Our target is a bacterial nitrogen fixation protein, or possibly one domain of it. The site is a largely helical surface where acidic side chains sit beside a small hydrophobic patch, with loops on either side.

Here is the target sequence: MADLTCPSARAAPGAKLIGTLGADGRVKPLRTPLEVDADFIARAKRQGEPEARMRFAAPCAQGGCGHWTGQACGLIDRVLDHIATLPQDVRAKTLPPCTIRGDCRWYHQTGAEACRSCDLVVRLPAEPVAAE

And here is our starting binder, a nanobody: QVQLVESGGGLVQAGGSLRLSCAASGIDISYVRMAWYRQDPGKQRALVARIYRSGSTEYDDSVKGRFTISRDNAKNTVHLQMNSLKPEDTAVYYCNALDYRDSTQYWGQGTQVTVSS

Predicted complex (target, then binder):
């Protein structure tokens, strides 16, 4: 199985910061991803959960992720179902710029439809699956 | 032109089983999300089960452990295996397809399932 990247990973040392939440409620991509360390994460947590305002990328944890269904990322499946209930014009009309698309778990799994909705996804703080 | 045609409904005693089938034409189901809904008289359709393009499945709590949704991409069909049927499962069941590209939903004509006590 190819080694794929989660585009909405937890804030953890070694992850790459790839975007931040804009005033319109959408994630704005950074031009250049920033690898974050423990000090960055600790400072960010003083202002609330980083995932609520920042988008991180890291290797897909598959079974180590609470969203993994045993076969696939369940988060993007549920997101696309929800997005389908919204007006068509909330989604990007073309593929937006993306620094990780070639190895992206969501792109590999669902194609361009994930990318057209990606900036609408804000990872909620959820109870982690125990590390293995 | 997309068509979804359900079959396999009917009358069955409580505790019995039925297998619903949904044959699709005009759309390749391997690229879309498929689902089964039910409708009671006077109510809106309610989700029973869905199967994502990825193969992942989700079920309404009332049918977990008793119903199984599956797809056969080679035959362009989706199935709902309904075991341990209860009178409360009596409804018209509809096959549904969702195309994420344009949010178009397609519906079948429905098939009646009746579970006698």
């Amino acid at each position: 199985m190819a080694d794929l990247t989660c585009p909405s990973a937890r804030a953890a040392p070694g992850a790459k910061l790839i975007g931040t939440l804009g005033a319109d409620g959408r994630v704005k991509p950074l031009r250049t991803p920033l690898e974050v360390d423990a000090d960055f994460i600790a400072r960010a947590k003083r202002q609330g959960e980083p995932e609520a305002r920042m988008r991180f990328a890291a290797p897909c944890a598959q079974g180590g992720c609470g969203h993994w269904t045993g076969q696939a990322c369940g988060l993007i499946d549920r997101v696309l179902d929800h997005i389908a209930t919204l007006p068509q014009d909330v989604r990007a009309k073309t593929l937006p710029p993306c620094t990780i698309r070639g190895d992206c778990r969501w792109y590999h799994q669902t194609g361009a439809e994930a990318c057209r909705s990606c900036d609408l996804v804000v990872r909620l703080p959820a109870e982690p699956v125990a590390a293995e | 032109q997309v068509q979804l045609v359900e079959s396999g409904g009917g009358l069955v005693q409580a505790g019995g089983s039925l297998r619903l089938s949904c044959a699709a034409s005009g759309i390749d189901i391997s690229y879309v999300r498929m689902a089964w809904y039910r409708q009671d008289p006077g109510k809106q359709r309610a989700l029973v089960a869905r199967i994502y393009r990825s193969g992942s499945t989700e079920y309404d709590d009332s049918v977990k452990g008793r119903f199984t949704i599956s797809r056969d991409n080679a035959k362009n069909t989706v199935h709902l295996q309904m075991n341990s049927l209860k009178p409360e499962d009596t409804a018209v069941y509809y096959c549904n397809a969702l195309d994420y590209r344009d949010s178009t939903q397609y519906w079948g004509q429905g098939t009646q399932v009746t579970v006698s006590s």

Every structure and change in binding you will meet is computed from predicted interfaces, and none is measured. Numbering runs sequentially along each chain rather than following an antibody scheme.

On the target, keep an eye on acidic Asp77, Asp81 and Glu113, nonpolar Leu80 and Ala84, and the loop from Leu86 to Arg91. The nanobody meets this site with its binding loops, CDR1, CDR2 and CDR3. All mutations are in the nanobody, and each mutant is built on the best design so far, which I call the template.

We begin with R33N. After this mutation, the binder is predicted to lose affinity relative to the template. Arg33, in CDR1, forms a salt bridge with the target's Asp81. Asparagine is shorter and neutral, so it probably cannot replace that attraction, although the mutant has no reliable pose to check.

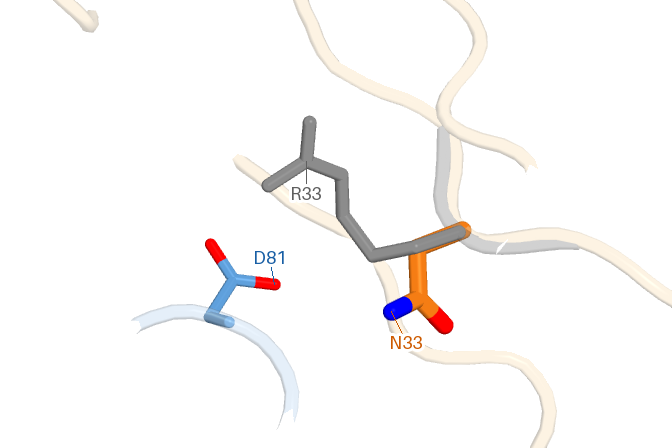
Here R33N is laid onto the template's pose near target Asp81, with the old side chain gray, the new one orange and the target blue. Each close-up shows one of several predicted models, with close polar atoms joined by dashes; some don't hold up in repeat predictions, and the text doesn't count them.

Now take S54G, in CDR2, where the prediction is a loss of affinity. The binder's Ser54 hydrogen-bonds to target Asp77 and rests against Gln109. Glycine removes the hydroxyl and loosens the backbone. Either could matter, but the mutant's placement is uncertain.

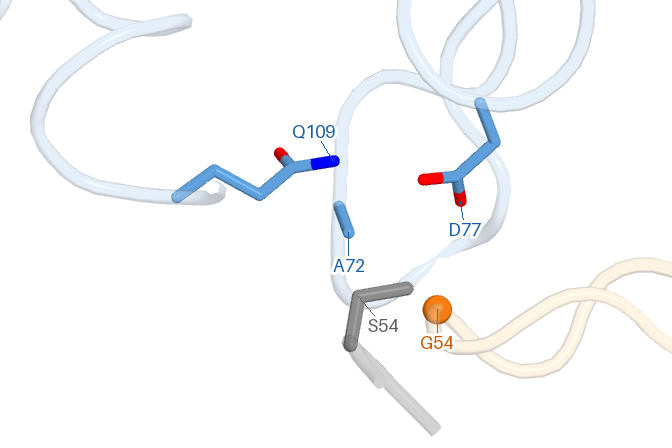
We see S54G beside the target's Ala72, Asp77 and Gln109.

The mutant combining D28S, S54D and E58T is predicted to show weaker binding than the template. The binder's Asp28 has no consistent partner, and its Glu58 only grazes target Arg78. I suspect S54D, which would put a negative charge beside target Asp77, but with simultaneous changes and no dependable pose, I cannot assign blame.

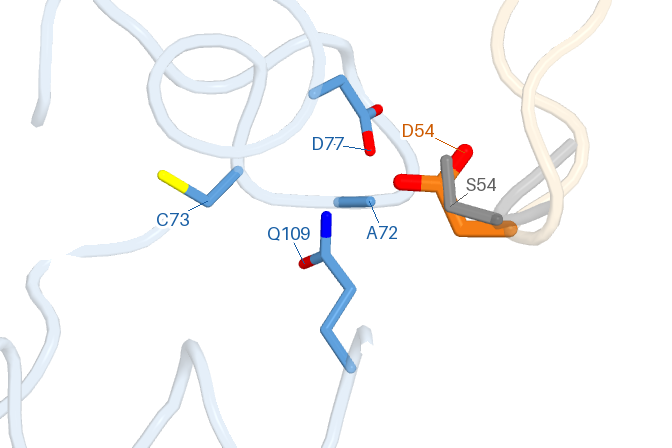
S54D is overlaid on the template's pose near target Ala72, Asp77 and Gln109.

What about S54M, R101Q and S103R together? The computed answer is that they strengthen binding. In CDR2, Met54 lies against target Ala72, Asp77 and Gln109, and keeps a hydrogen bond to Asp77 through its backbone. In CDR3, Gln101 trades arginine's contact with target Glu113 for a backbone hydrogen bond to Arg91.

Where the binder's Ser103 touched target Ala84 and hydrogen-bonded to Arg91, the longer Arg103 bonds to the backbone of Ala84, Leu86 and Gln88. Arginine's tip suits such backbone carbonyls well. Elsewhere, the binder's Arg53 gains a salt bridge to target Glu113, while its Ser56 loses a hydrogen bond to target Thr69. We cannot divide the credit, and all three mutations enter the template.

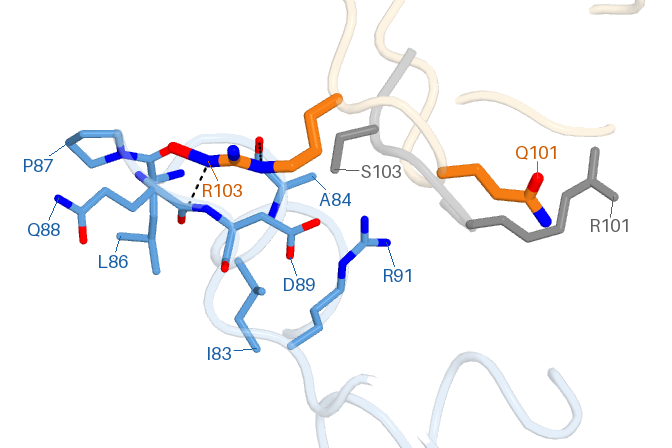
S103R and R101Q appear with target residues including Ala84, Leu86, Gln88 and Arg91.

With Y100R included, the binder is expected to outbind this new template. Tyr100, in CDR3, lies across target Leu80, Asp81, Ala84 and Glu113, a neutral ring in acidic surroundings. Arginine keeps much of that packing and adds salt bridges to Asp77, Asp81 and Glu113. The binder's Arg33 and Arg50 lose their own bridges to Asp81, but a centrally placed charge apparently more than compensates. We carry Y100R forward.

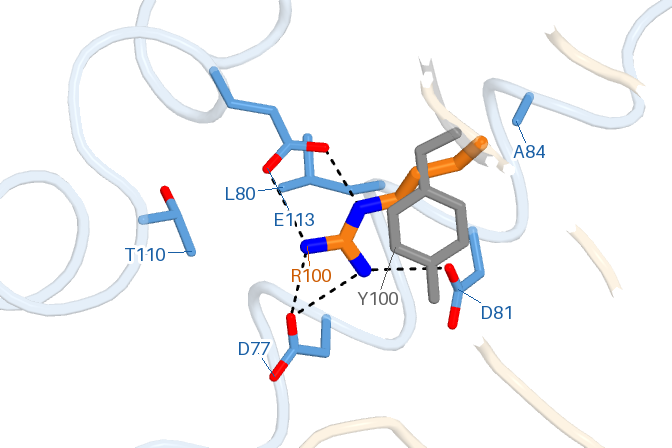
Y100R is shown among the target's Asp77, Leu80, Asp81 and Glu113.

The mutant with R100Y, R103S and Q105H shows far poorer predicted binding. It gives up the salt bridges of the binder's Arg100 and the reach of its Arg103 toward the target loop, whereas its Gln105 merely brushed target Thr85. The lost arginines are the likelier cause, though no trustworthy pose emerges to confirm it.

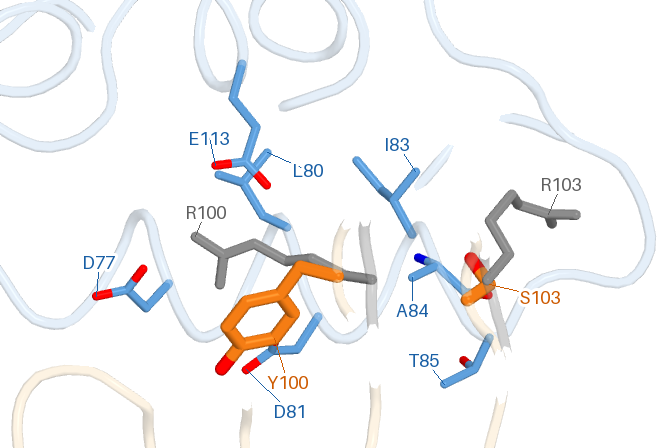
R100Y and R103S are laid onto the template's pose near target Asp77, Asp81, Ala84 and Glu113.

After R33K, R53T and R100K, we expect a large loss in affinity relative to the template. The binder's Arg33 leans on target Asp81, and its Arg53 bonds to the backbone of target Gln109. Lysine keeps the charge at positions 33 and 100 but lacks arginine's broad, flat tip, which can engage several acids together. Charge alone may be insufficient, but R53T and an unsettled pose cloud that reading.

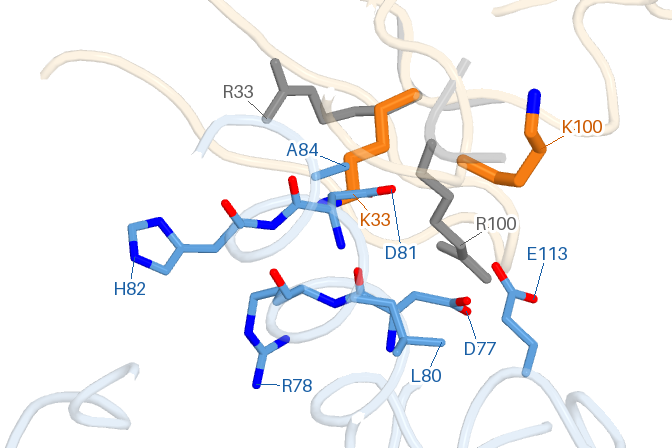
R100K and R33K are superimposed on the template's pose beside target Asp77, Asp81 and Glu113.

For R100N alone, the prediction is a steep drop in affinity. The binder's Asn100 touches target Leu80 and Ala84, and its backbone bonds to Arg91, but the salt bridges to Asp77, Asp81 and Glu113 are gone. This clean comparison suggests that the position needs a long, positive side chain.

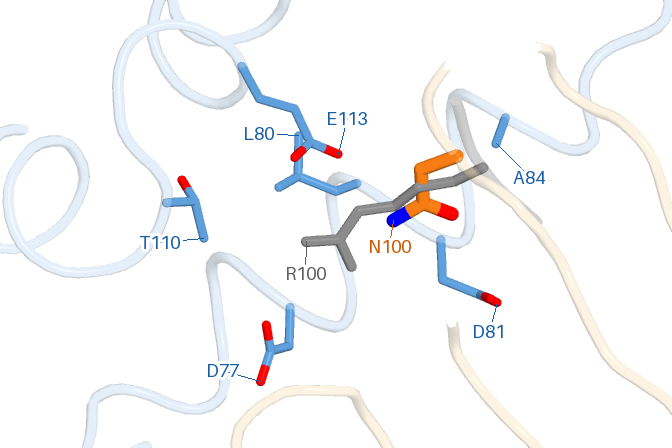
We see R100N with target Asp77, Leu80, Asp81, Ala84 and Glu113.

A mutant carrying Y52R, R100Y and R103M is expected to show much weaker binding than the template. The binder's Tyr52 rests on target Arg78 and Asp81, so arginine there would face a like charge as well as an acid. Meanwhile, its Tyr100 cannot form salt bridges, and the side chain of its Met103 cannot donate hydrogen bonds. With no convincing pose, each explanation stays open.

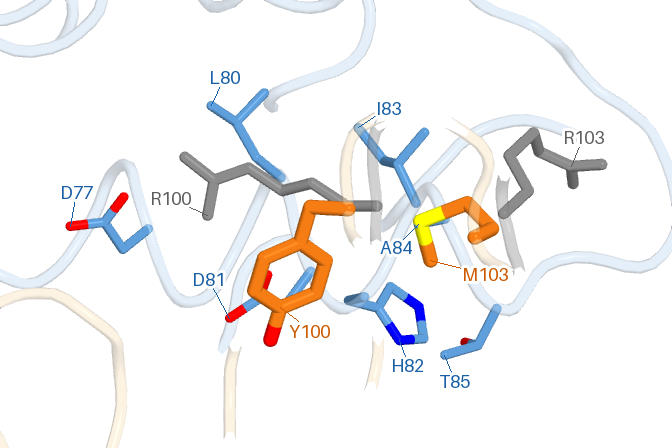
R103M and R100Y are overlaid on the template's pose near target Asp77, Leu80, Asp81 and Ala84.

Consider Y52R with S56F and R100F. The expectation is that they weaken binding sharply. Phenylalanine at binder position 100 offers the target's acids no countercharge, and at 56 it adds bulk where serine only skimmed target Thr69 and Arg78. The binder's Tyr52 ring goes too, and the complex is too uncertain to separate these effects.

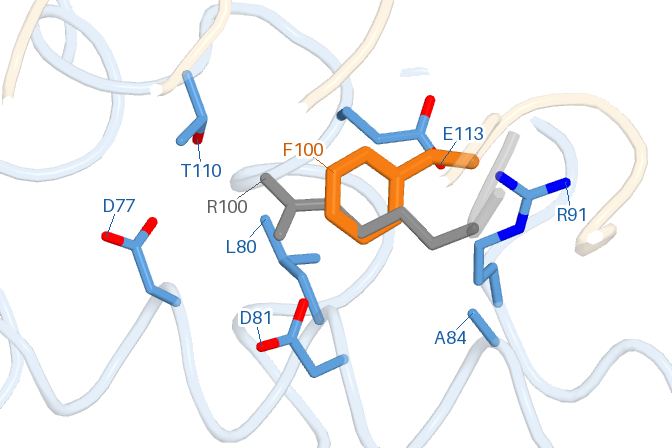
R100F appears with target Asp77, Leu80, Asp81 and Glu113.

As long as Y52E is included, the binder is predicted to fall far short of the template. Glutamate might pair with target Arg78, but it also removes the ring lying on Arg78 and Asp81 and brings negative charge toward Asp77 and Asp81. Repulsion and lost packing are plausible causes, though I have no firm pose to point to.

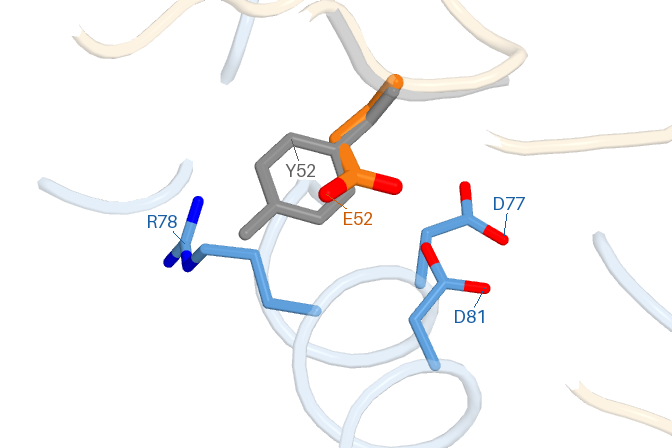
Y52E is laid onto the template's pose beside target Asp77, Arg78 and Asp81.

The R33Q, Y52L and R103K mutant shows much poorer modelled binding. The binder loses a positive charge near target Asp81 and swaps a flat ring for a branched side chain. Its Lys103 also offers fewer hydrogen-bond donors than arginine for the backbone of target Leu86 and Gln88. Any of these could contribute, and the new contacts remain unresolved.

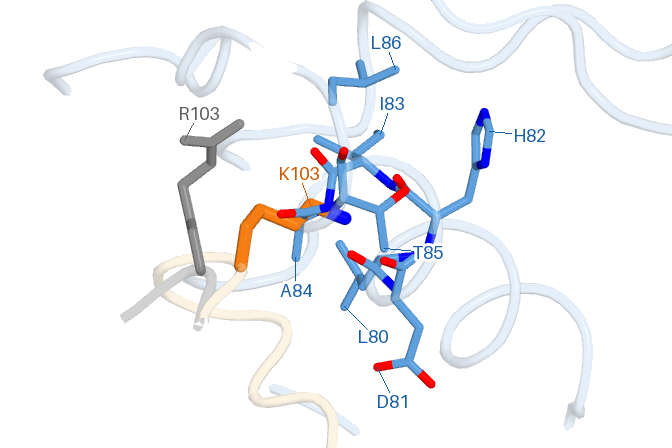
R103K is superimposed on the template's pose near target Ala84, Thr85 and Leu86.

After R103F alone, computed affinity falls far below the template's. The binder's Arg103 sits close to the like charge of target Arg91, so removing it might seem attractive. But phenylalanine cannot supply its hydrogen bonds to the backbone of target Leu86 and Gln88. I infer that those bonds outweigh the repulsion, although this mutant cannot be placed with confidence.

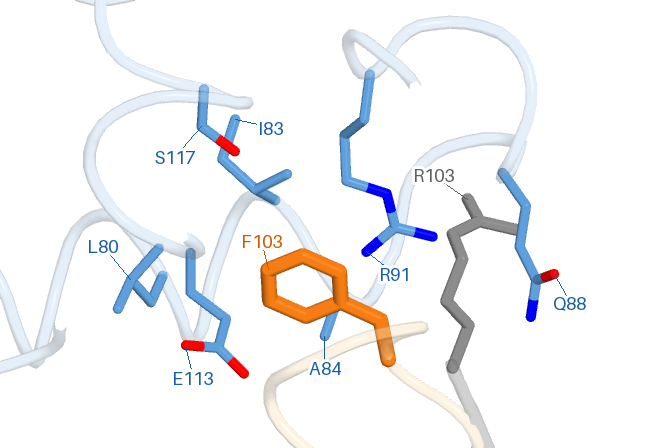
We see R103F with the target's Ile83, Ala84, Gln88 and Arg91.

For L98E, in CDR3, the prediction is a large loss of affinity. The binder's Leu98 nestles against target Asp81, Ala84 and Thr85. No clear pose results, but glutamate would replace a nonpolar contact with a partly buried negative charge beside Asp81, which is probably costly.

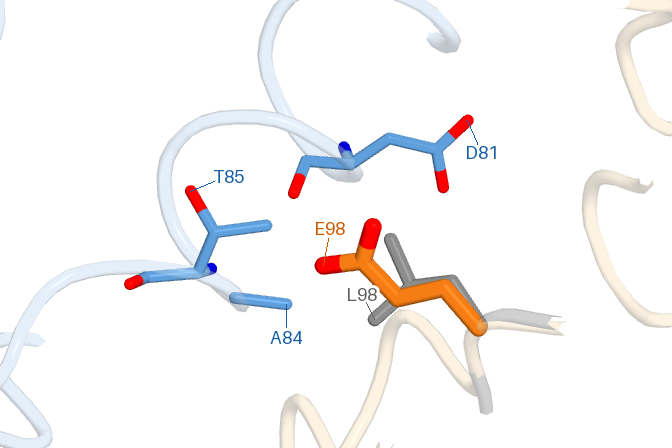
L98E is overlaid on the template's pose against target Asp81, Ala84 and Thr85.

The Y52H mutant is predicted to show stronger binding than the template. Like tyrosine, the binder's His52 sets a flat ring against target Arg78 and Asp81, but it also touches Asp77 and hydrogen-bonds to Asp81. Nearby, the binder's Ser56 gains contact with target Gly74. A smaller polar ring seems to fit this spot better, and we keep Y52H.

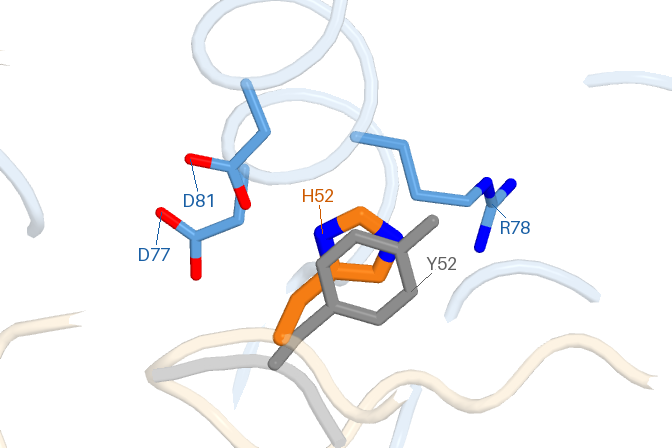
Y52H is shown with the target's Asp77, Arg78 and Asp81.

That gives us our best design, carrying Y52H, S54M, Y100R, R101Q and S103R. Its predicted binding is far better than the starting nanobody's, with moderate confidence in the modelled interface.

Here is its sequence: QVQLVESGGGLVQAGGSLRLSCAASGIDISYVRMAWYRQDPGKQRALVARIHRMGSTEYDDSVKGRFTISRDNAKNTVHLQMNSLKPEDTAVYYCNALDRQDRTQYWGQGTQVTVSS

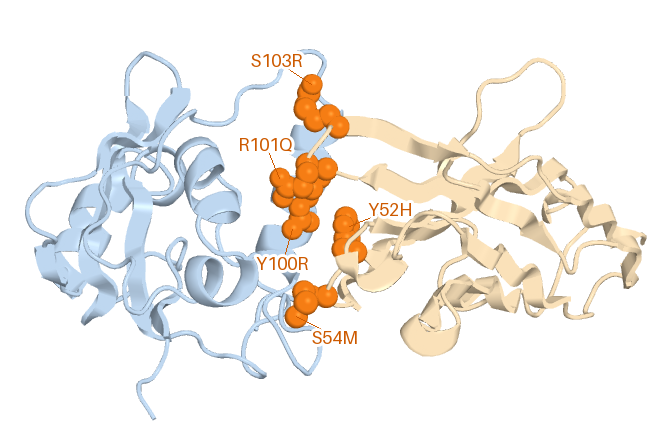
The whole final complex has the target in pale blue, the binder in pale orange and the side chains that differ from the start as orange spheres.

So what does this target want from a binder? The predictions favor arginine at binder position 100, reaching the target's Asp77, Asp81 and Glu113, and a compact, hydrogen-bonding ring at binder position 52. They also favor the binder's Arg103 for gripping the target loop's backbone, and its nonpolar Leu98 against target Ala84. The binder's Met54 and Gln101 add contacts, though neither mutation is tested alone, and its Arg33 is worth keeping near target Asp81.

The predictions argue against putting acids near the target's aspartates, against glycine at binder position 54, and against trading the arginines at 100 and 103 for short or aromatic side chains. In short, they favor positive charge that reaches the target's acids, hydrogen-bond donors for its loop, and nonpolar packing in between.